Client: The target is a phosphorelay protein from Gammaproteobacteria: MNKNEQLDLNLLGDYLTNLGKPTLVKMIALYEQQVALYLQNIEQAIADESQSLWQEHCHKMKGAAGSVGLTQVHLLLVTLEKSTESFATKAAELDKLKSLNKKATAEFQQWLSK

The starting minibinder is: RKRRRRRYRYRFASPELRDQMLFLASLLKEVLNEEGVVVDSVETAIDWLIEVTDPRFARRFFSHVEDLGEA

Folding the sequences together gives this model.
């Protein structure tokens, strides 16, 4: 149902109703801070050619993206966490993940500003 | 003002939803502490979330929730 949507609007609407806008503003900021660290660790896992570190940090980012309703980021990470493709392919996928996360976060903040 | 914190017993609906709730709860813990509400654990943040949200929201994450009453 959330194909082609960046945001899980039912989840985020429930958050807005139950937690309030000031809380959500802080939550997306904390998400961005934490995910920046996960992305650095994923990049390091590629440099180290470590499948286990790749999986660990993709898994953490997957949970974070799901918790704040970034559906396309979450779906990509479901695939990436399980990937056994080469680390060169993983590096290209990390670039896509970074772009998608930036797009999804911008849409979250746009939605919140309404 | 807010009432005393209620306590809950719960079961996560899946390992994936557990991971999502633990991340959400860790974020809420930090937000609440910045606002001066003392939350000393992720479990306390989960109890708070269950208390302040409607039951339909909690059922996204839990297959079972039991209200244990106010502490």

Consultant: All structures and binding outcomes here are computed predictions, not assay measurements.

Client: Does V31I make this a better or a worse binder?

Consultant: A far better binder, by prediction. In the binder's first helix, V31 touches only target K26, whereas isoleucine also reaches target M27 and L30. Its extra carbon probably fills out the fit against this greasy patch. This variant becomes the reference, the design that mutations are added to and compared with.

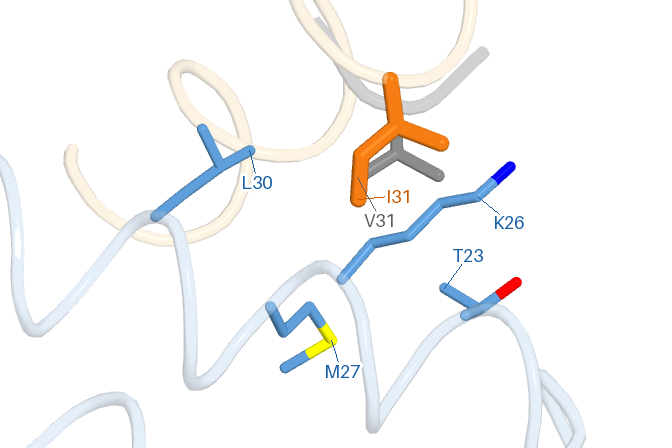
Binder V31I beside target T23, K26, M27 and L30, with the old side chain gray, the new one orange and target residues blue. Each close-up shows one of several predicted models, with close polar atoms joined by dashes; the discussion ignores those that don't recur across predictions.

Client: What does Q20N with F57D do to binding?

Consultant: Decline, predicted to be steep. In the first helix, N20 keeps target G66 and S67 but loses G63. In the third, F57 lies against target D14, Y15 and N18; aspartate keeps only D14, a like charge. Binder R60 also switches its salt bridge from target D14 to D8. Repulsion and lost packing are plausible causes, though this pair cannot separate the mutations. Neither is kept.

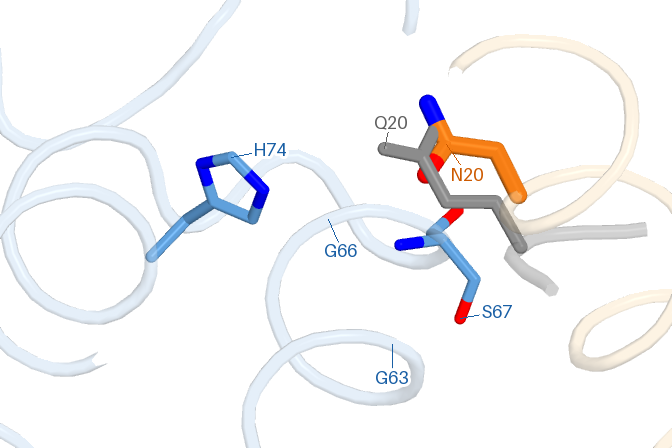
Binder Q20N beside target G63, G66, S67 and H74.

Client: Does the binder bind better with L49F?

Consultant: Yes, it is predicted to. L49, in the second helix, only grazes target L19, and phenylalanine has no lasting target contact, so direct contacts don't explain the gain. The effect may be indirect: binder F57 now reaches target L11, and binder R60 pairs with target D8. L49F joins the reference.

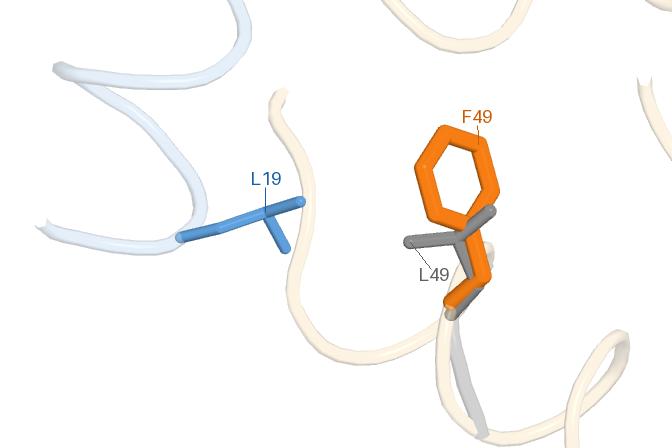
Binder L49F with target L19.

Client: How do T53S and F57L together affect the bound state?

Consultant: The modelled bound state is stabilised. Serine in the binder's loop rests more lightly on target N18 than threonine does, while L57 keeps target D14, Y15 and N18 and gives up L11. Nearby, binder F49 and F61 now meet target Y15, and binder D54 adds a hydrogen bond to target N18. The smaller side chains may let their neighbours settle closer. Both are carried forward, with neither credited alone.

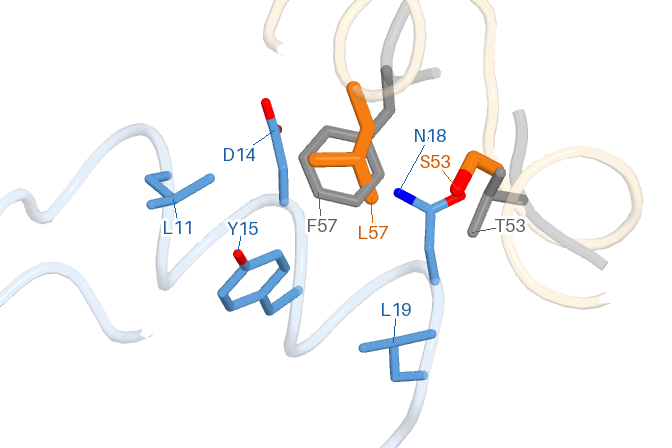
Binder F57L and T53S beside target L11, D14, Y15, N18 and L19.

Client: Is the variant with D19H and V52G stronger or weaker than the reference?

Consultant: Much weaker, in the prediction. D19, in the first helix, hydrogen-bonds to target H59, and V52, in the second, brushes target N18 and L19. Neither replacement holds a contact, and the binder shifts position. Losing the hydrogen bond could be responsible, as could glycine loosening the helix. The reference stands.

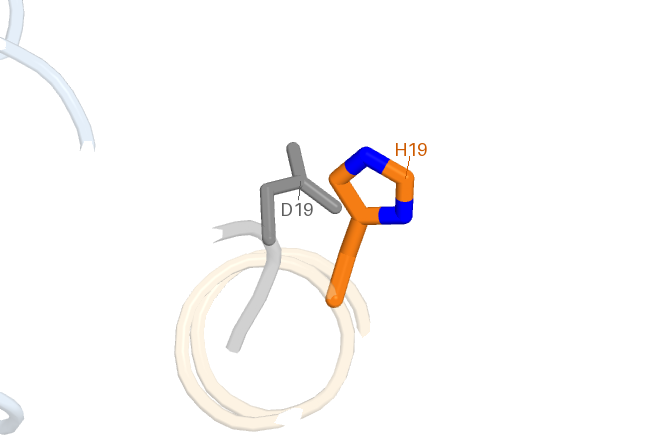
Binder D19H, with the reference binder overlaid on the variant's pose.

Client: Would you expect a better or a worse binder from R60V?

Consultant: A far worse one is expected. From the third helix, R60 forms a salt bridge with target D8 and leans on target L11. Valine is short and uncharged, so it cannot supply that bridge. However, this variant cannot be placed reliably on the target, leaving its contacts and the explanation uncertain. R60 stays.

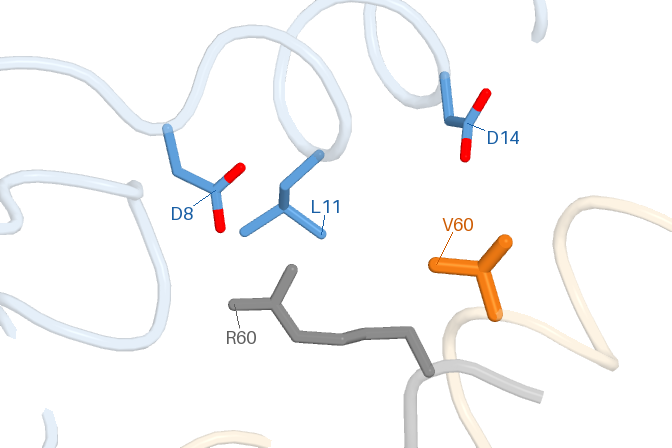
Binder R60V with target D8, L11 and D14.

Client: Sum up the binding consequence of E34A with E35D.

Consultant: Essentially none is predicted. In the first helix, alanine removes only E34's glancing contact with target K26, and D35 preserves E35's salt bridge to that lysine. A shorter acid appears to suffice. The reference is unchanged.

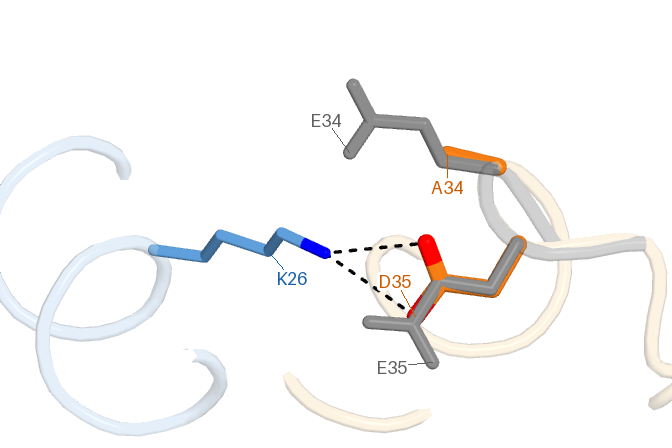
Binder E35D and E34A with target K26.

Client: Does F23M help the binder bind?

Consultant: No, predicted binding is about the same. F23, in the first helix, sits among target Y31, Q34, Y38, A64 and S67. Methionine keeps Y38 and A64 and adds G63 on the target. A long, flexible hydrophobic chain seems able to stand in for the ring, but the reference retains F23.

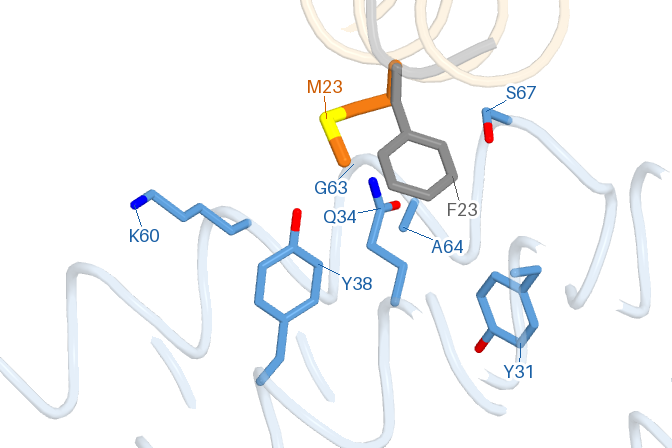
Binder F23M among target Y31, Q34, Y38, G63, A64 and S67.

Client: What is the impact of L27V with L28V on the bound state?

Consultant: It is predicted to be destabilised. Both lie in the first helix. V27 still meets target M27 and L30, while V28 loses leucine's faint contact with target T23 and M27. Binder I31 slips from target M27 and L30 towards T23, and binder F23 loses target Y38. New contacts, including a salt bridge from binder E34 to target K26, apparently don't compensate. Both leucines stay.

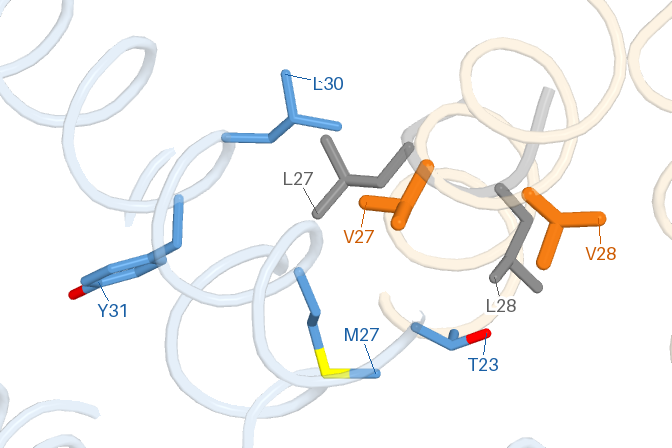
Binder L27V and L28V beside target T23, M27, L30 and Y31.

Client: Is the variant with E35Q and L57E a stronger or weaker binder?

Consultant: Weaker, as modelled. Q35 trades the salt bridge with target K26 for slight contact with target T23 and K26. E57 loses target Y15 and N18 and remains beside the acidic D14, while binder D54 loses its hydrogen bonds to target N18. Either mutation could be costly, and neither is adopted.

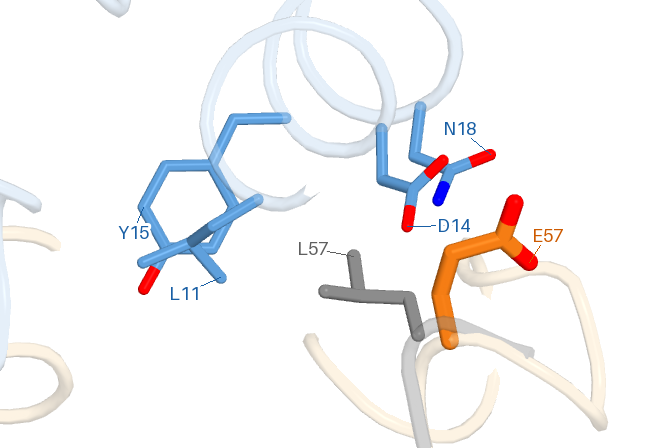
Binder L57E beside target L11, D14, Y15 and N18.

Client: Do F23L and R60Y make a better or a worse binder?

Consultant: A far worse binder, according to the prediction. L23 gives up all of phenylalanine's partners and touches only target G63. Y60 abandons target D8 and L11 for Y15 and N18, and binder F49 loses its contact with target Y15. Both a packing cluster and a salt bridge disappear, so the blame cannot be assigned. The reference holds.

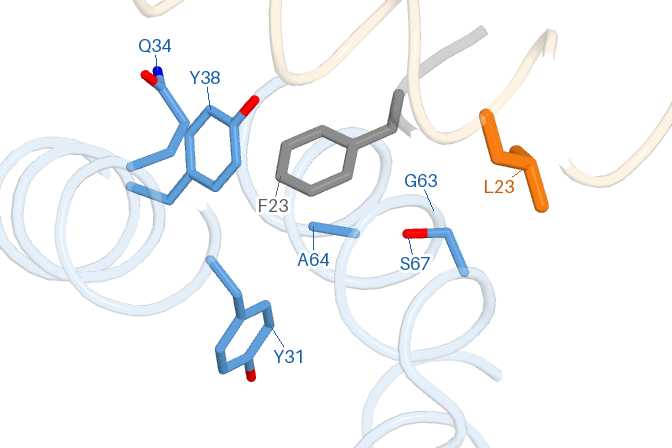
Binder F23L among target Y31, Q34, Y38, G63, A64 and S67.

Client: In brief, what effect does Q20N have alone?

Consultant: None to speak of in predicted binding. The shorter amide again loses target G63 and keeps G66 and S67. This suggests that F57D drives the decline when the two are paired, although that variant has an earlier background. Q20 stays.

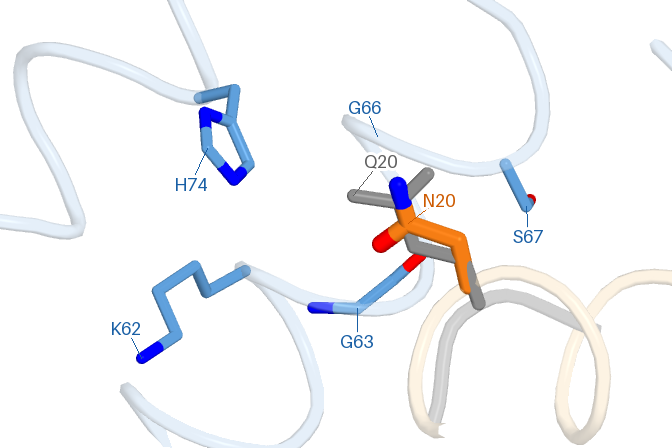
Binder Q20N beside target K62, G63, G66, S67 and H74.

Client: Is binding better with E30R and E35D?

Consultant: No, it is computed to be about the same. Binder position 30, in the first helix, rests on target L30 with either charge, probably through the side chain's carbon stem. D35 again maintains the salt bridge to target K26. Neither mutation is carried forward.

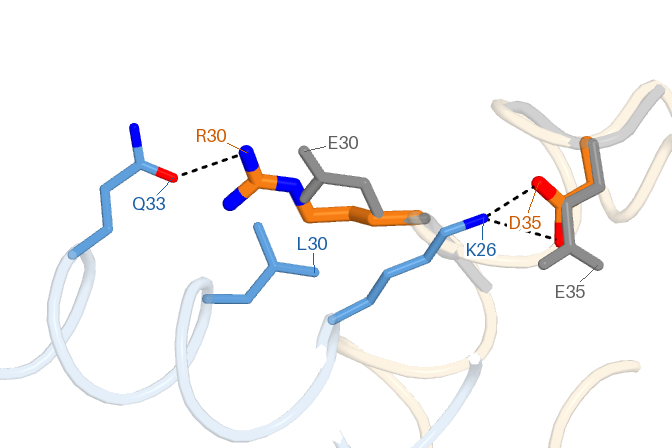
Binder E30R and E35D with target K26, L30 and Q33.

Client: How would you characterise the bound state with R1M and Q20N?

Consultant: Its predicted stability is about unaltered. The binder's first residue has no settled target contact as arginine or methionine, and N20 keeps target G66 and S67 without G63. Binder F49 gains target L19 while binder F23 loses target Y31, with no evident net effect. The reference remains.

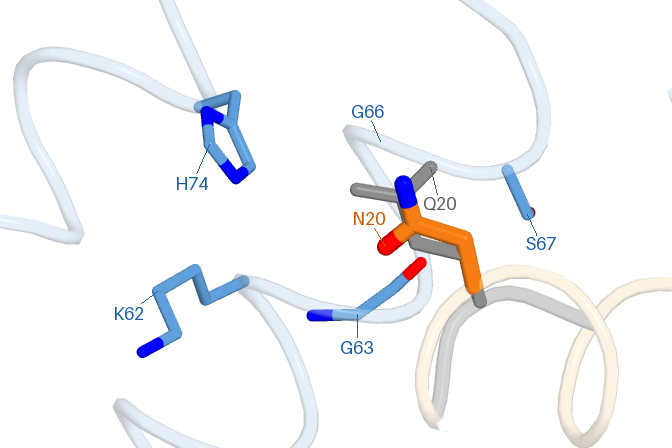
Binder Q20N with target K62, G63, G66, S67 and H74.

Client: Is L27V alone stronger or weaker than the reference?

Consultant: Neither; it is predicted to be on par. Valine reaches target M27 and L30 just as leucine does. The loss alongside L28V therefore probably comes from that mutation, or from shortening both neighbours at once. L27 is retained.

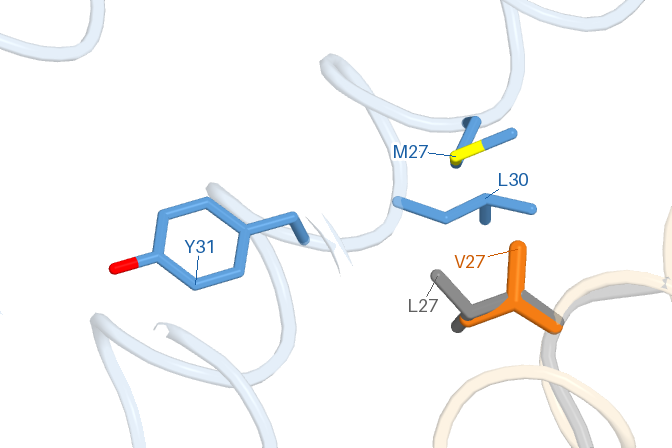
Binder L27V beside target M27, L30 and Y31.

Client: Does L57Q give a better or a worse binder?

Consultant: A worse one, by prediction. Glutamine keeps target D14 and Y15 and even hydrogen-bonds to the backbone of Y15. But it loses target N18, and binder D54 loses a hydrogen bond to that residue. The new bond may not repay the cost of burying a polar group, which fits the declines in variants with aspartate or glutamate here. L57 stays.

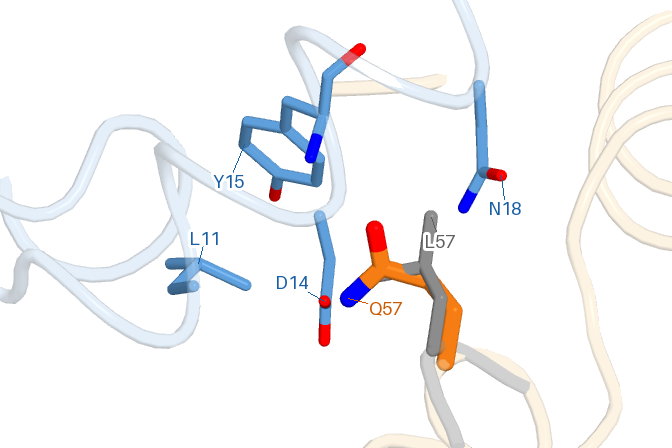
Binder L57Q beside target L11, D14, Y15 and N18.

Client: Which design is best overall?

Consultant: The one carrying V31I, L49F, T53S and F57L. It is predicted to bind far better than the start, with a confidently modelled interface: RKRRRRRYRYRFASPELRDQMLFLASLLKEILNEEGVVVDSVETAIDWFIEVSDPRLARRFFSHVEDLGEA

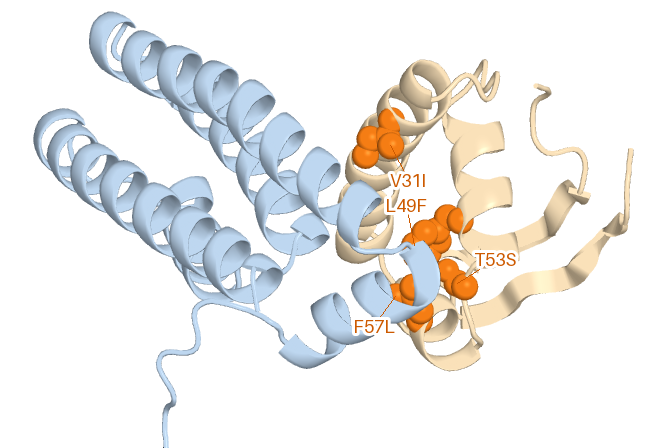
The whole final complex, with the target pale blue, the binder pale orange and side chains that differ from the start as orange spheres.

Client: What does this target want from a binder?

Consultant: Along the binder's first helix, the predictions favor hydrophobic packing flanked by acids. Isoleucine at 31 covers target K26, M27 and L30, leucine or valine serves at 27, and phenylalanine or methionine at 23 reaches target Y38 and A64. At one end, binder D19 hydrogen-bonds to target H59; at the other, either acid at 35 pairs with target K26. Binder positions 20, 30 and 34 tolerate the substitutions tried.

Around target Y15 and N18, they favor binder F49 and a hydrophobic residue at 57, best as leucine together with S53. Binder D54 supplies hydrogen bonds to target N18, and arginine at binder position 60 reaches target D8 and L11.

They disfavor polar or acidic side chains at binder position 57 and valine at 60. The pairs D19H with V52G, L27V with L28V, and F23L with R60Y are also best avoided, though each mutation's share of the predicted loss is unresolved.